User: What chemical problem does this site on an MmcQ family protein from Treponema pose for a nanobody?

Target: MKYTMRGGEAKIREMEAIGFVRRDGLYVLRKNLPKSGFFAELAFLPGTDSLDVRVYEKTSGERYAIFDMPGASGPFVSAMRDEVRRIVDDVSGRCVGNADIREKYVSYVEEAFSCRADYPWENTPDYCVFRCGNRKWFALVMRITLRQLGLEGDGNVSVVNLKADAEKISAGLVDRKSVFPAYHMNKKYWITVLLSSATDFDFLCRLTERSYGLVSKR

Starting nanobody: QVQLVESGGGSVQAGGSLRLSCAASGNVSIIYVMGWFRQGPGKEREGVASIHLRLGLKYYTDSVKGRFTISQDNAKNTIYLQMNSLKPEDTAMYFCAGIVDPDTDGTRVSDVDYWGRGTQVTVSS

Predicted starting complex, target first:
Amino acid sequence: MKYTMRGGEAKIREMEAIGFVRRDGLYVLRKNLPKSGFFAELAFLPGTDSLDVRVYEKTSGERYAIFDMPGASGPFVSAMRDEVRRIVDDVSGRCVGNADIREKYVSYVEEAFSCRADYPWENTPDYCVFRCGNRKWFALVMRITLRQLGLEGDGNVSVVNLKADAEKISAGLVDRKSVFPAYHMNKKYWITVLLSSATDFDFLCRLTERSYGLVSKR
Amino acid sequence: QVQLVESGGGSVQAGGSLRLSCAASGNVSIIYVMGWFRQGPGKEREGVASIHLRLGLKYYTDSVKGRFTISQDNAKNTIYLQMNSLKPEDTAMYFCAGIVDPDTDGTRVSDVDYWGRGTQVTVSS
Repeated sequence: MKYTMRGGEAKIREMEAIGFVRRDGLYVLRKNLPKSGFFAELAFLPGTDSLDVRVYEKTSGERYAIFDMPGASGPFVSAMRDEVRRIVDDVSGRCVGNADIREKYVSYVEEAFSCRADYPWENTPDYCVFRCGNRKWFALVMRITLRQLGLEGDGNVSVVNLKADAEKISAGLVDRKSVFPAYHMNKKYWITVLLSSATDFDFLCRLTERSYGLVSKR
Repeated sequence: QVQLVESGGGSVQAGGSLRLSCAASGNVSIIYVMGWFRQGPGKEREGVASIHLRLGLKYYTDSVKGRFTISQDNAKNTIYLQMNSLKPEDTAMYFCAGIVDPDTDGTRVSDVDYWGRGTQVTVSS
């Protein structure tokens, strides 16, 4: 089952501090469910607001698929779901920062470039752009789905489209961890960068400065 | 090369409606923004409305907000401008514009890479 972590974006260091370990691009935590003889495995994809939870029987190691069935009811599965909800709420309270990385980024750009975020589109009021003096966009902030980045899952993420050197893009700037092929822009000259706690913020700032330089010279 | 062909212009009384079309042909895949500009008698060409063809993001100049609607049919490489509640001040030659750069609103003449021939819109009192 998938659970939404409330209150902002997850902090990787806090997740590691409570016992999450990296596995195949995910962060995974195992928690015993002491009343049932089962355990829950919580899986987190960096840059999302989502936890994927699977329940297993301790003795057999088999997945308890009834936990995921929408129509399943009864005292046992209901109590298990309540216990899992409490674990998810505790993880969320410990691992989710109060500061929204998107808000931090918008504030950084406004201060560093002496500009204001502009919200020019009625049908996507949470999208914003930052413009050079020539009115071209050097940064486009969006909230998109994991599937729109070519990732599995149903979560949403905040991102920014930035212009970058074509040579650096072809040489591996796109790592599919923090930096992705451009969403709806020319992938030869543009990149999409996660606005998440997993992204090195200083690196994001340097990419933003380079985008400004590339766009403003036109 | 990209060609832009406008249609749908004509004469109408104030308060009336017209719908403009612009069909793009040729190497259309290089175009990220399309829009409408207009030039009234003795005036400079000005941006009216634009649409980012991939993101679906739309812009309108203040004087047409609430009256004009831009839309697209990507299967036909065509954009439309629905003009309602027309005023004599809307009288102009209307030009379709095609823009290669993906990072612009498409509001300035200097942004435009390809122009159509224009279609006349005349609004009488």

Reply: The site mixes positively charged lysines and arginines with tryptophans and other greasy side chains, many on loops. A binder has to cover the nonpolar surfaces while finding partners for any charged groups it buries.

Every structure and outcome here is a computed prediction, not a laboratory measurement. Numbering runs sequentially along each chain, with no antibody scheme. Each design edits the best nanobody so far, called the parent.

User: Does aspartate in place of Arg108 tend to improve or spoil binding?

Reply: It tends to spoil predicted binding. Arg108, in the CDR3 loop, hydrogen-bonds to the backbone of target Asn134 and rests against target Arg135. Aspartate makes no lasting contact, probably because it is too short, however suitable its charge looks. The parent keeps arginine.

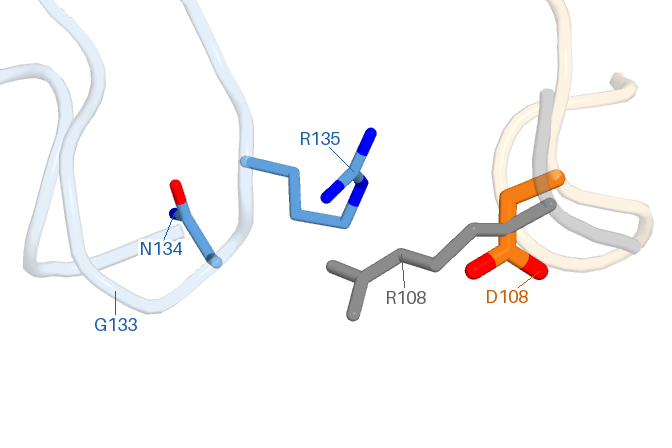
Aspartate (orange) in place of Arg108 (gray), with target Gly133, Asn134 and Arg135 in blue. Dashes in these pictures mark polar contacts in a single prediction; the discussion ignores those that don't recur across predictions.

User: Does tryptophan in place of Asp103 weaken the interaction?

Reply: Yes, the predicted interaction weakens greatly. Asp103, in CDR3, nestles against target Lys136, Trp137 and Trp190, with a backbone-to-backbone hydrogen bond to Trp137 and a salt bridge to target Arg218. With tryptophan, no reliable binding arrangement emerges. Lost charge and added bulk are both plausible causes.

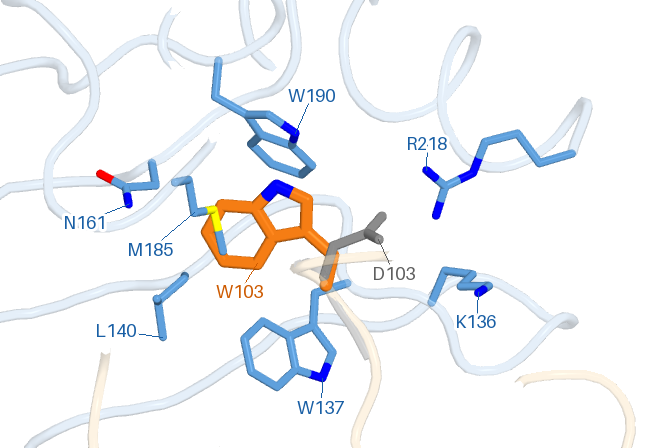
Tryptophan in place of Asp103, overlaid on the parent's pose, with target Lys136, Trp137, Trp190 and Arg218.

User: Tell me whether the design with proline in place of Lys58 gains or loses affinity.

Reply: It gains predicted affinity and becomes the parent. Lys58, in CDR2, only grazes target Pro120 and Trp121, whereas the proline's backbone hydrogen-bonds to Trp121. Binder Leu55 also gains contact with target Tyr183, and binder Tyr59 with target Pro120, although binder His52 leaves target Trp137. Proline's ring may hold the backbone in a shape that suits this surface.

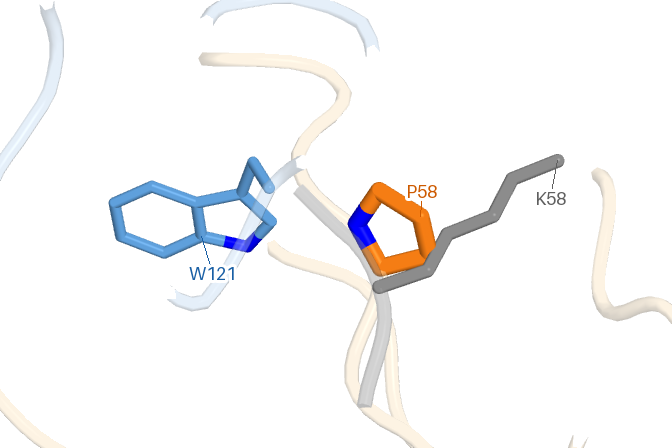
Proline in place of Lys58, with target Trp121.

User: Is binding diminished with tyrosine in place of Thr104?

Reply: Yes, predicted binding is greatly diminished. Thr104, in CDR3, merely brushes target Lys136 and Trp137, yet the tyrosine design cannot be placed on the target with confidence. A lightly engaged position may still lack room for a rigid ring.

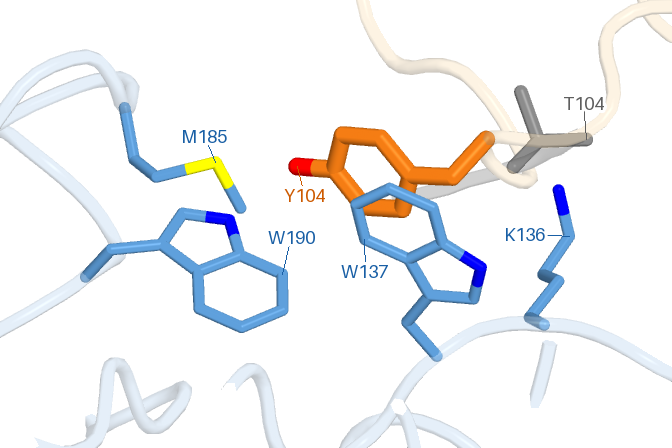
Tyrosine in place of Thr104, with target Lys136, Trp137, Met185 and Trp190.

User: Would valine in place of Thr104 be preferred over the parent?

Reply: No, neither is predicted to bind better. Valine, similar in shape but nonpolar, settles against target Lys136, while binder Asp111 loses its salt bridge to that lysine. The changes may offset each other, and threonine stays.

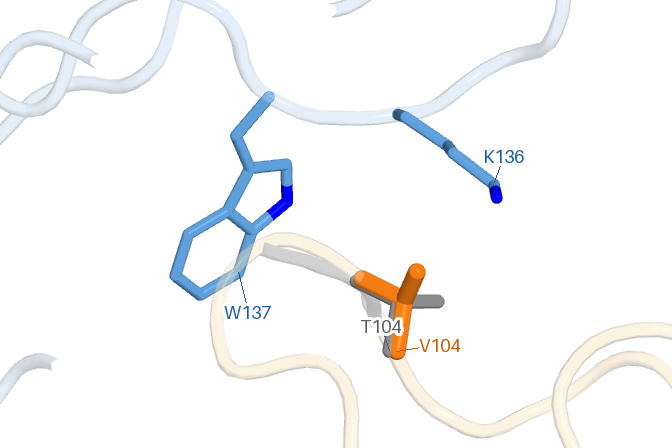
Valine in place of Thr104, with target Lys136 and Trp137.

User: With glutamate in place of Asp103, does the nanobody bind more or less avidly?

Reply: Less avidly, the prediction suggests. Glutamate preserves the charge, the packing partners and the backbone bond to target Trp137, but its salt bridge moves from target Arg218 to target Lys163. The extra methylene seems to position the acid less well.

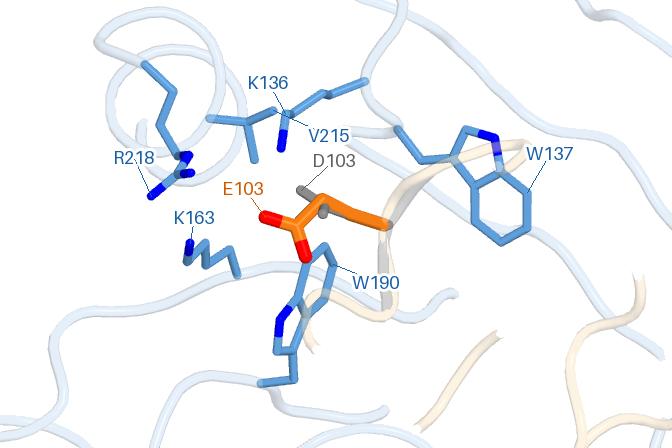
Glutamate in place of Asp103, with target Trp137, Lys163 and Arg218.

User: Does valine in place of Leu55 improve or spoil binding?

Reply: It spoils predicted binding badly. Both side chains touch target Tyr183 and His184 from CDR2. Elsewhere, binder Asp101 loses its salt bridge to target Lys136, and binder His52 regains target Trp137. The shorter, beta-branched valine may fill the space poorly, but the contacts do not explain so large a loss.

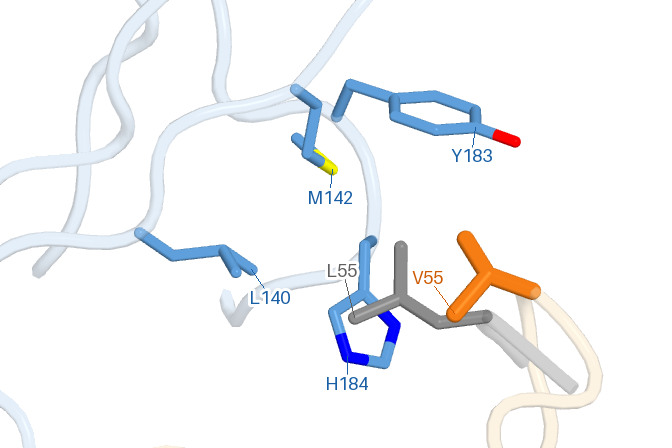
Valine in place of Leu55, with target Leu140, Met142, Tyr183 and His184.

User: Do methionine in place of Asp103 and glycine in place of Thr104 weaken the interaction?

Reply: Yes, the modelled interaction is far weaker, with no dependable bound arrangement. Methionine cannot reproduce the salt bridge to target Arg218, and glycine may loosen CDR3. Their shares of the loss cannot be separated.

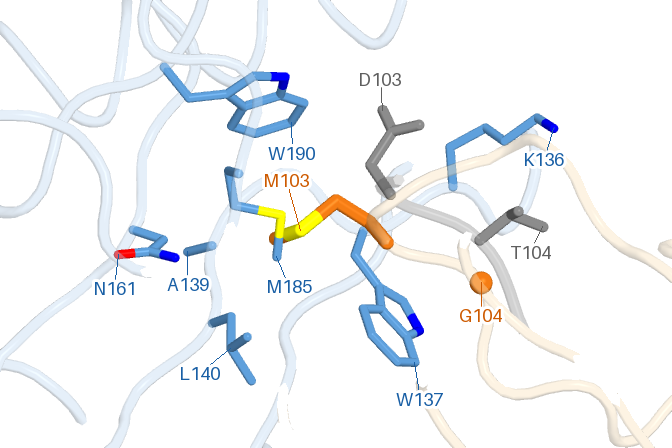
Methionine and glycine in place of Asp103 and Thr104, with target Lys136, Trp137 and Trp190.

User: Tell me whether serines in place of both Asp103 and Thr104 gain or lose affinity.

Reply: That design loses predicted affinity. Ser103 keeps the backbone bond to target Trp137 and still touches target Trp190, but forms no salt bridge. Ser104 skims target Lys136, and binder Asp105 loses its hydrogen bond to target Trp137. Small polar residues apparently preserve the docking with less attraction, though neither edit is tested alone.

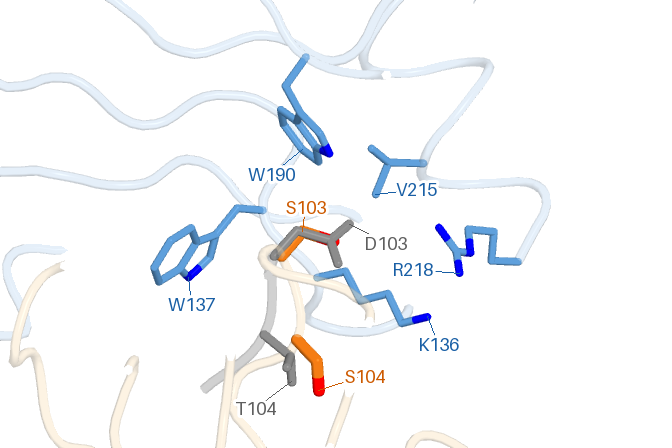
Serines in place of Asp103 and Thr104, with target Lys136, Trp137, Trp190 and Arg218.

User: Is binding diminished with isoleucines in place of Pro58 and Arg108?

Reply: Yes, computed binding falls sharply. Ile58 lacks the backbone hydrogen bond to target Trp121 and only glances off that loop. Ile108 still leans on target Arg135, but its side chain cannot hydrogen-bond to target Asn134. Either loss, or both, could be responsible.

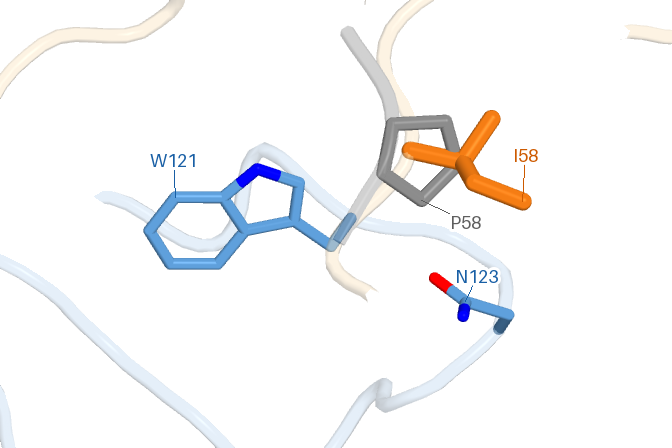
Isoleucine in place of Pro58, with target Trp121 and Asn123.

User: Would tyrosine in place of Asp105 be preferred over the parent?

Reply: No, the parent is predicted to bind far better. Asp105, in CDR3, forms a salt bridge with target Arg131 and a hydrogen bond with target Trp137. Tyrosine yields no convincing complex, plausibly because a large neutral ring displaces a compact acid.

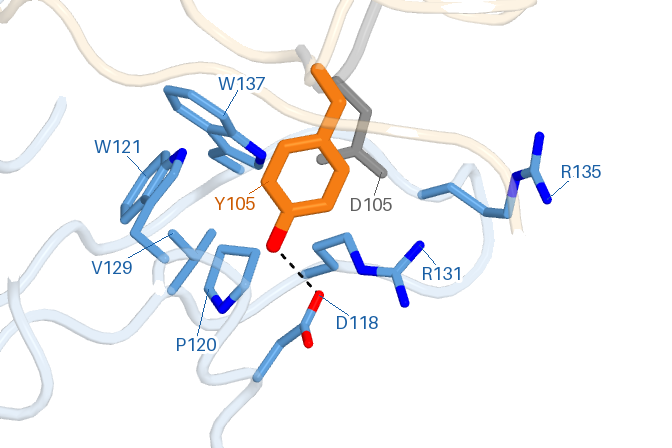
Tyrosine in place of Asp105, with target Arg131, Arg135 and Trp137.

User: With phenylalanine in place of Asp105, is binding more or less avid?

Reply: Much less avid, by prediction. Phenylalanine can make neither of aspartate's polar contacts, and the nanobody's placement is again uncertain. An aromatic ring seems unsuitable here, with or without a hydroxyl, so aspartate stays.

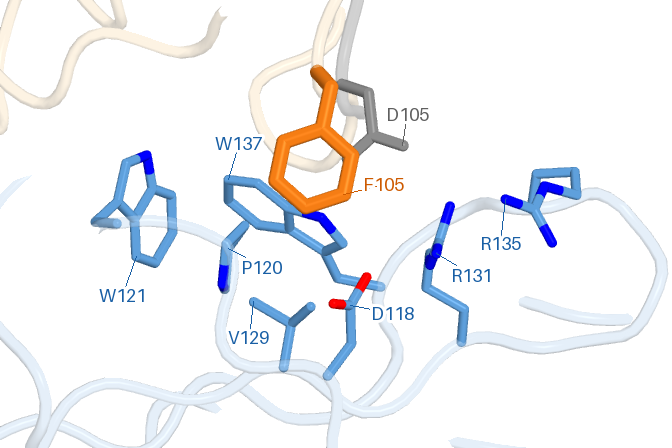
Phenylalanine in place of Asp105, with target Trp121, Arg131 and Trp137.

User: Does aspartate in place of Pro102 tend to improve or spoil binding?

Reply: It tends to improve predicted binding, and this design becomes the parent. Pro102, in CDR3, lies against target Met185 and Trp190. Aspartate retains both contacts and adds hydrogen bonds to Trp190 and the backbone of target Asn186. Binder Asp103 also gains a salt bridge to target Lys163. The acid probably satisfies polar groups that proline's ring cannot.

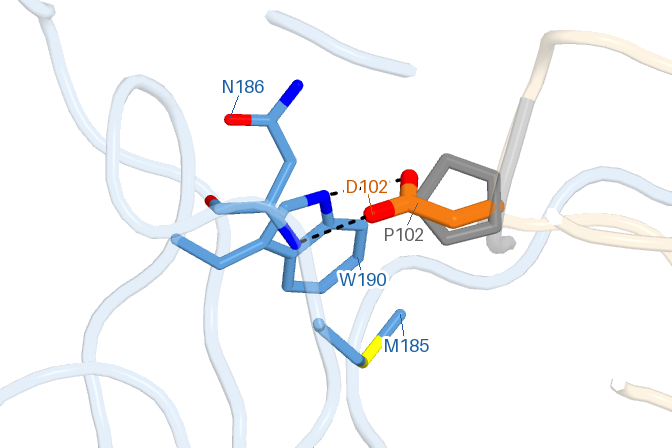
Aspartate in place of Pro102, with target Met185, Asn186 and Trp190.

User: Does glutamine in place of Thr104 weaken the interaction?

Reply: No, the predicted interaction is essentially unaffected, and the parent stands. Like threonine, glutamine hardly engages target Lys136 and Trp137; its flexibility may let it fit where tyrosine does not. Binder Asp103 gains packing against target Lys163, while binder Asp101 loses its bridge to target Lys136.

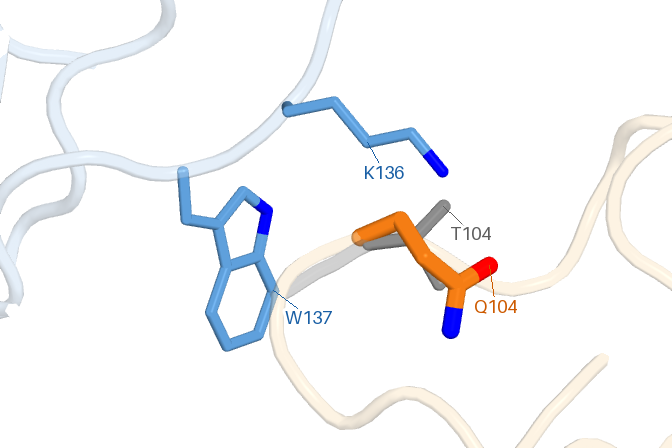
Glutamine in place of Thr104, with target Lys136 and Trp137.

User: Tell me whether lysine in place of Arg54, together with valine in place of Thr107, gains or loses affinity.

Reply: The pair gains predicted affinity, and both edits are kept. Lys54, in CDR2, rests on target His184 as arginine does, while position 107, in CDR3, has no persistent target contact either way. Binder Asp103 adds a salt bridge to target Lys136 and packing against target Lys163. The benefit may be indirect, and neither edit can be credited alone.

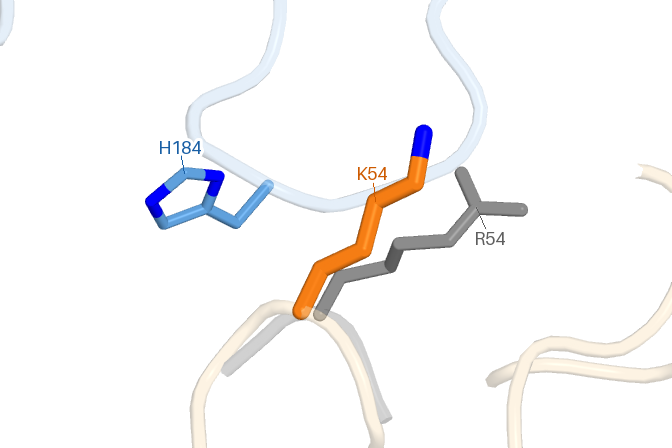
Lysine in place of Arg54, with target His184.

User: Which design is best overall?

Reply: That one, combining Lys54, Pro58, Asp102 and Val107. It is predicted to bind far better than the starting nanobody, with a confidently modelled interface.

Final nanobody: QVQLVESGGGSVQAGGSLRLSCAASGNVSIIYVMGWFRQGPGKEREGVASIHLKLGLPYYTDSVKGRFTISQDNAKNTIYLQMNSLKPEDTAMYFCAGIVDDDTDGVRVSDVDYWGRGTQVTVSS

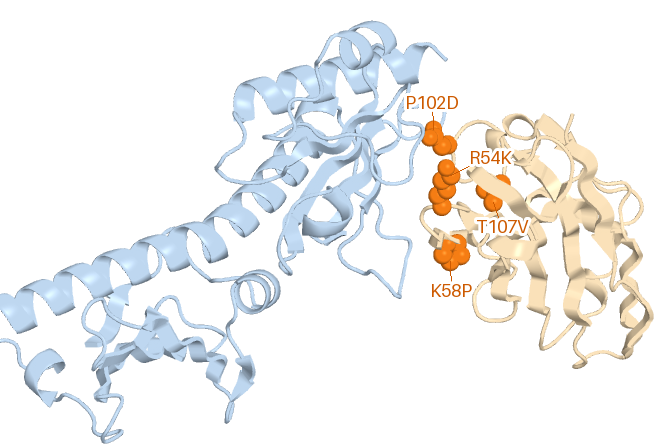
The final complex, with the target pale blue, the binder pale orange and side chains that differ from the start as orange spheres.

User: What does this target want from a binder?

Reply: The predictions favor short acids in CDR3. Binder Asp103 pairs with target Lys136, Lys163 and Arg218, binder Asp105 with target Arg131 and Arg135, and binder Asp102 hydrogen-bonds to target Asn186 and Trp190. Binder Asp101 and Asp111 add salt bridges, though neither is varied. Placement seems to matter as well as charge, since position 108 does better with arginine reaching the target backbone than with an acid.

In CDR2, they favor leucine at 55, against target Tyr183 and His184, and proline at 58, beside target Trp121. Binder Lys54 and Val107 are supported only as a pair, and position 104 accepts threonine, valine or glutamine. The predictions argue against aromatic rings at binder positions 103 to 105, lengthening or neutralizing Asp103, and shortening Leu55 to valine.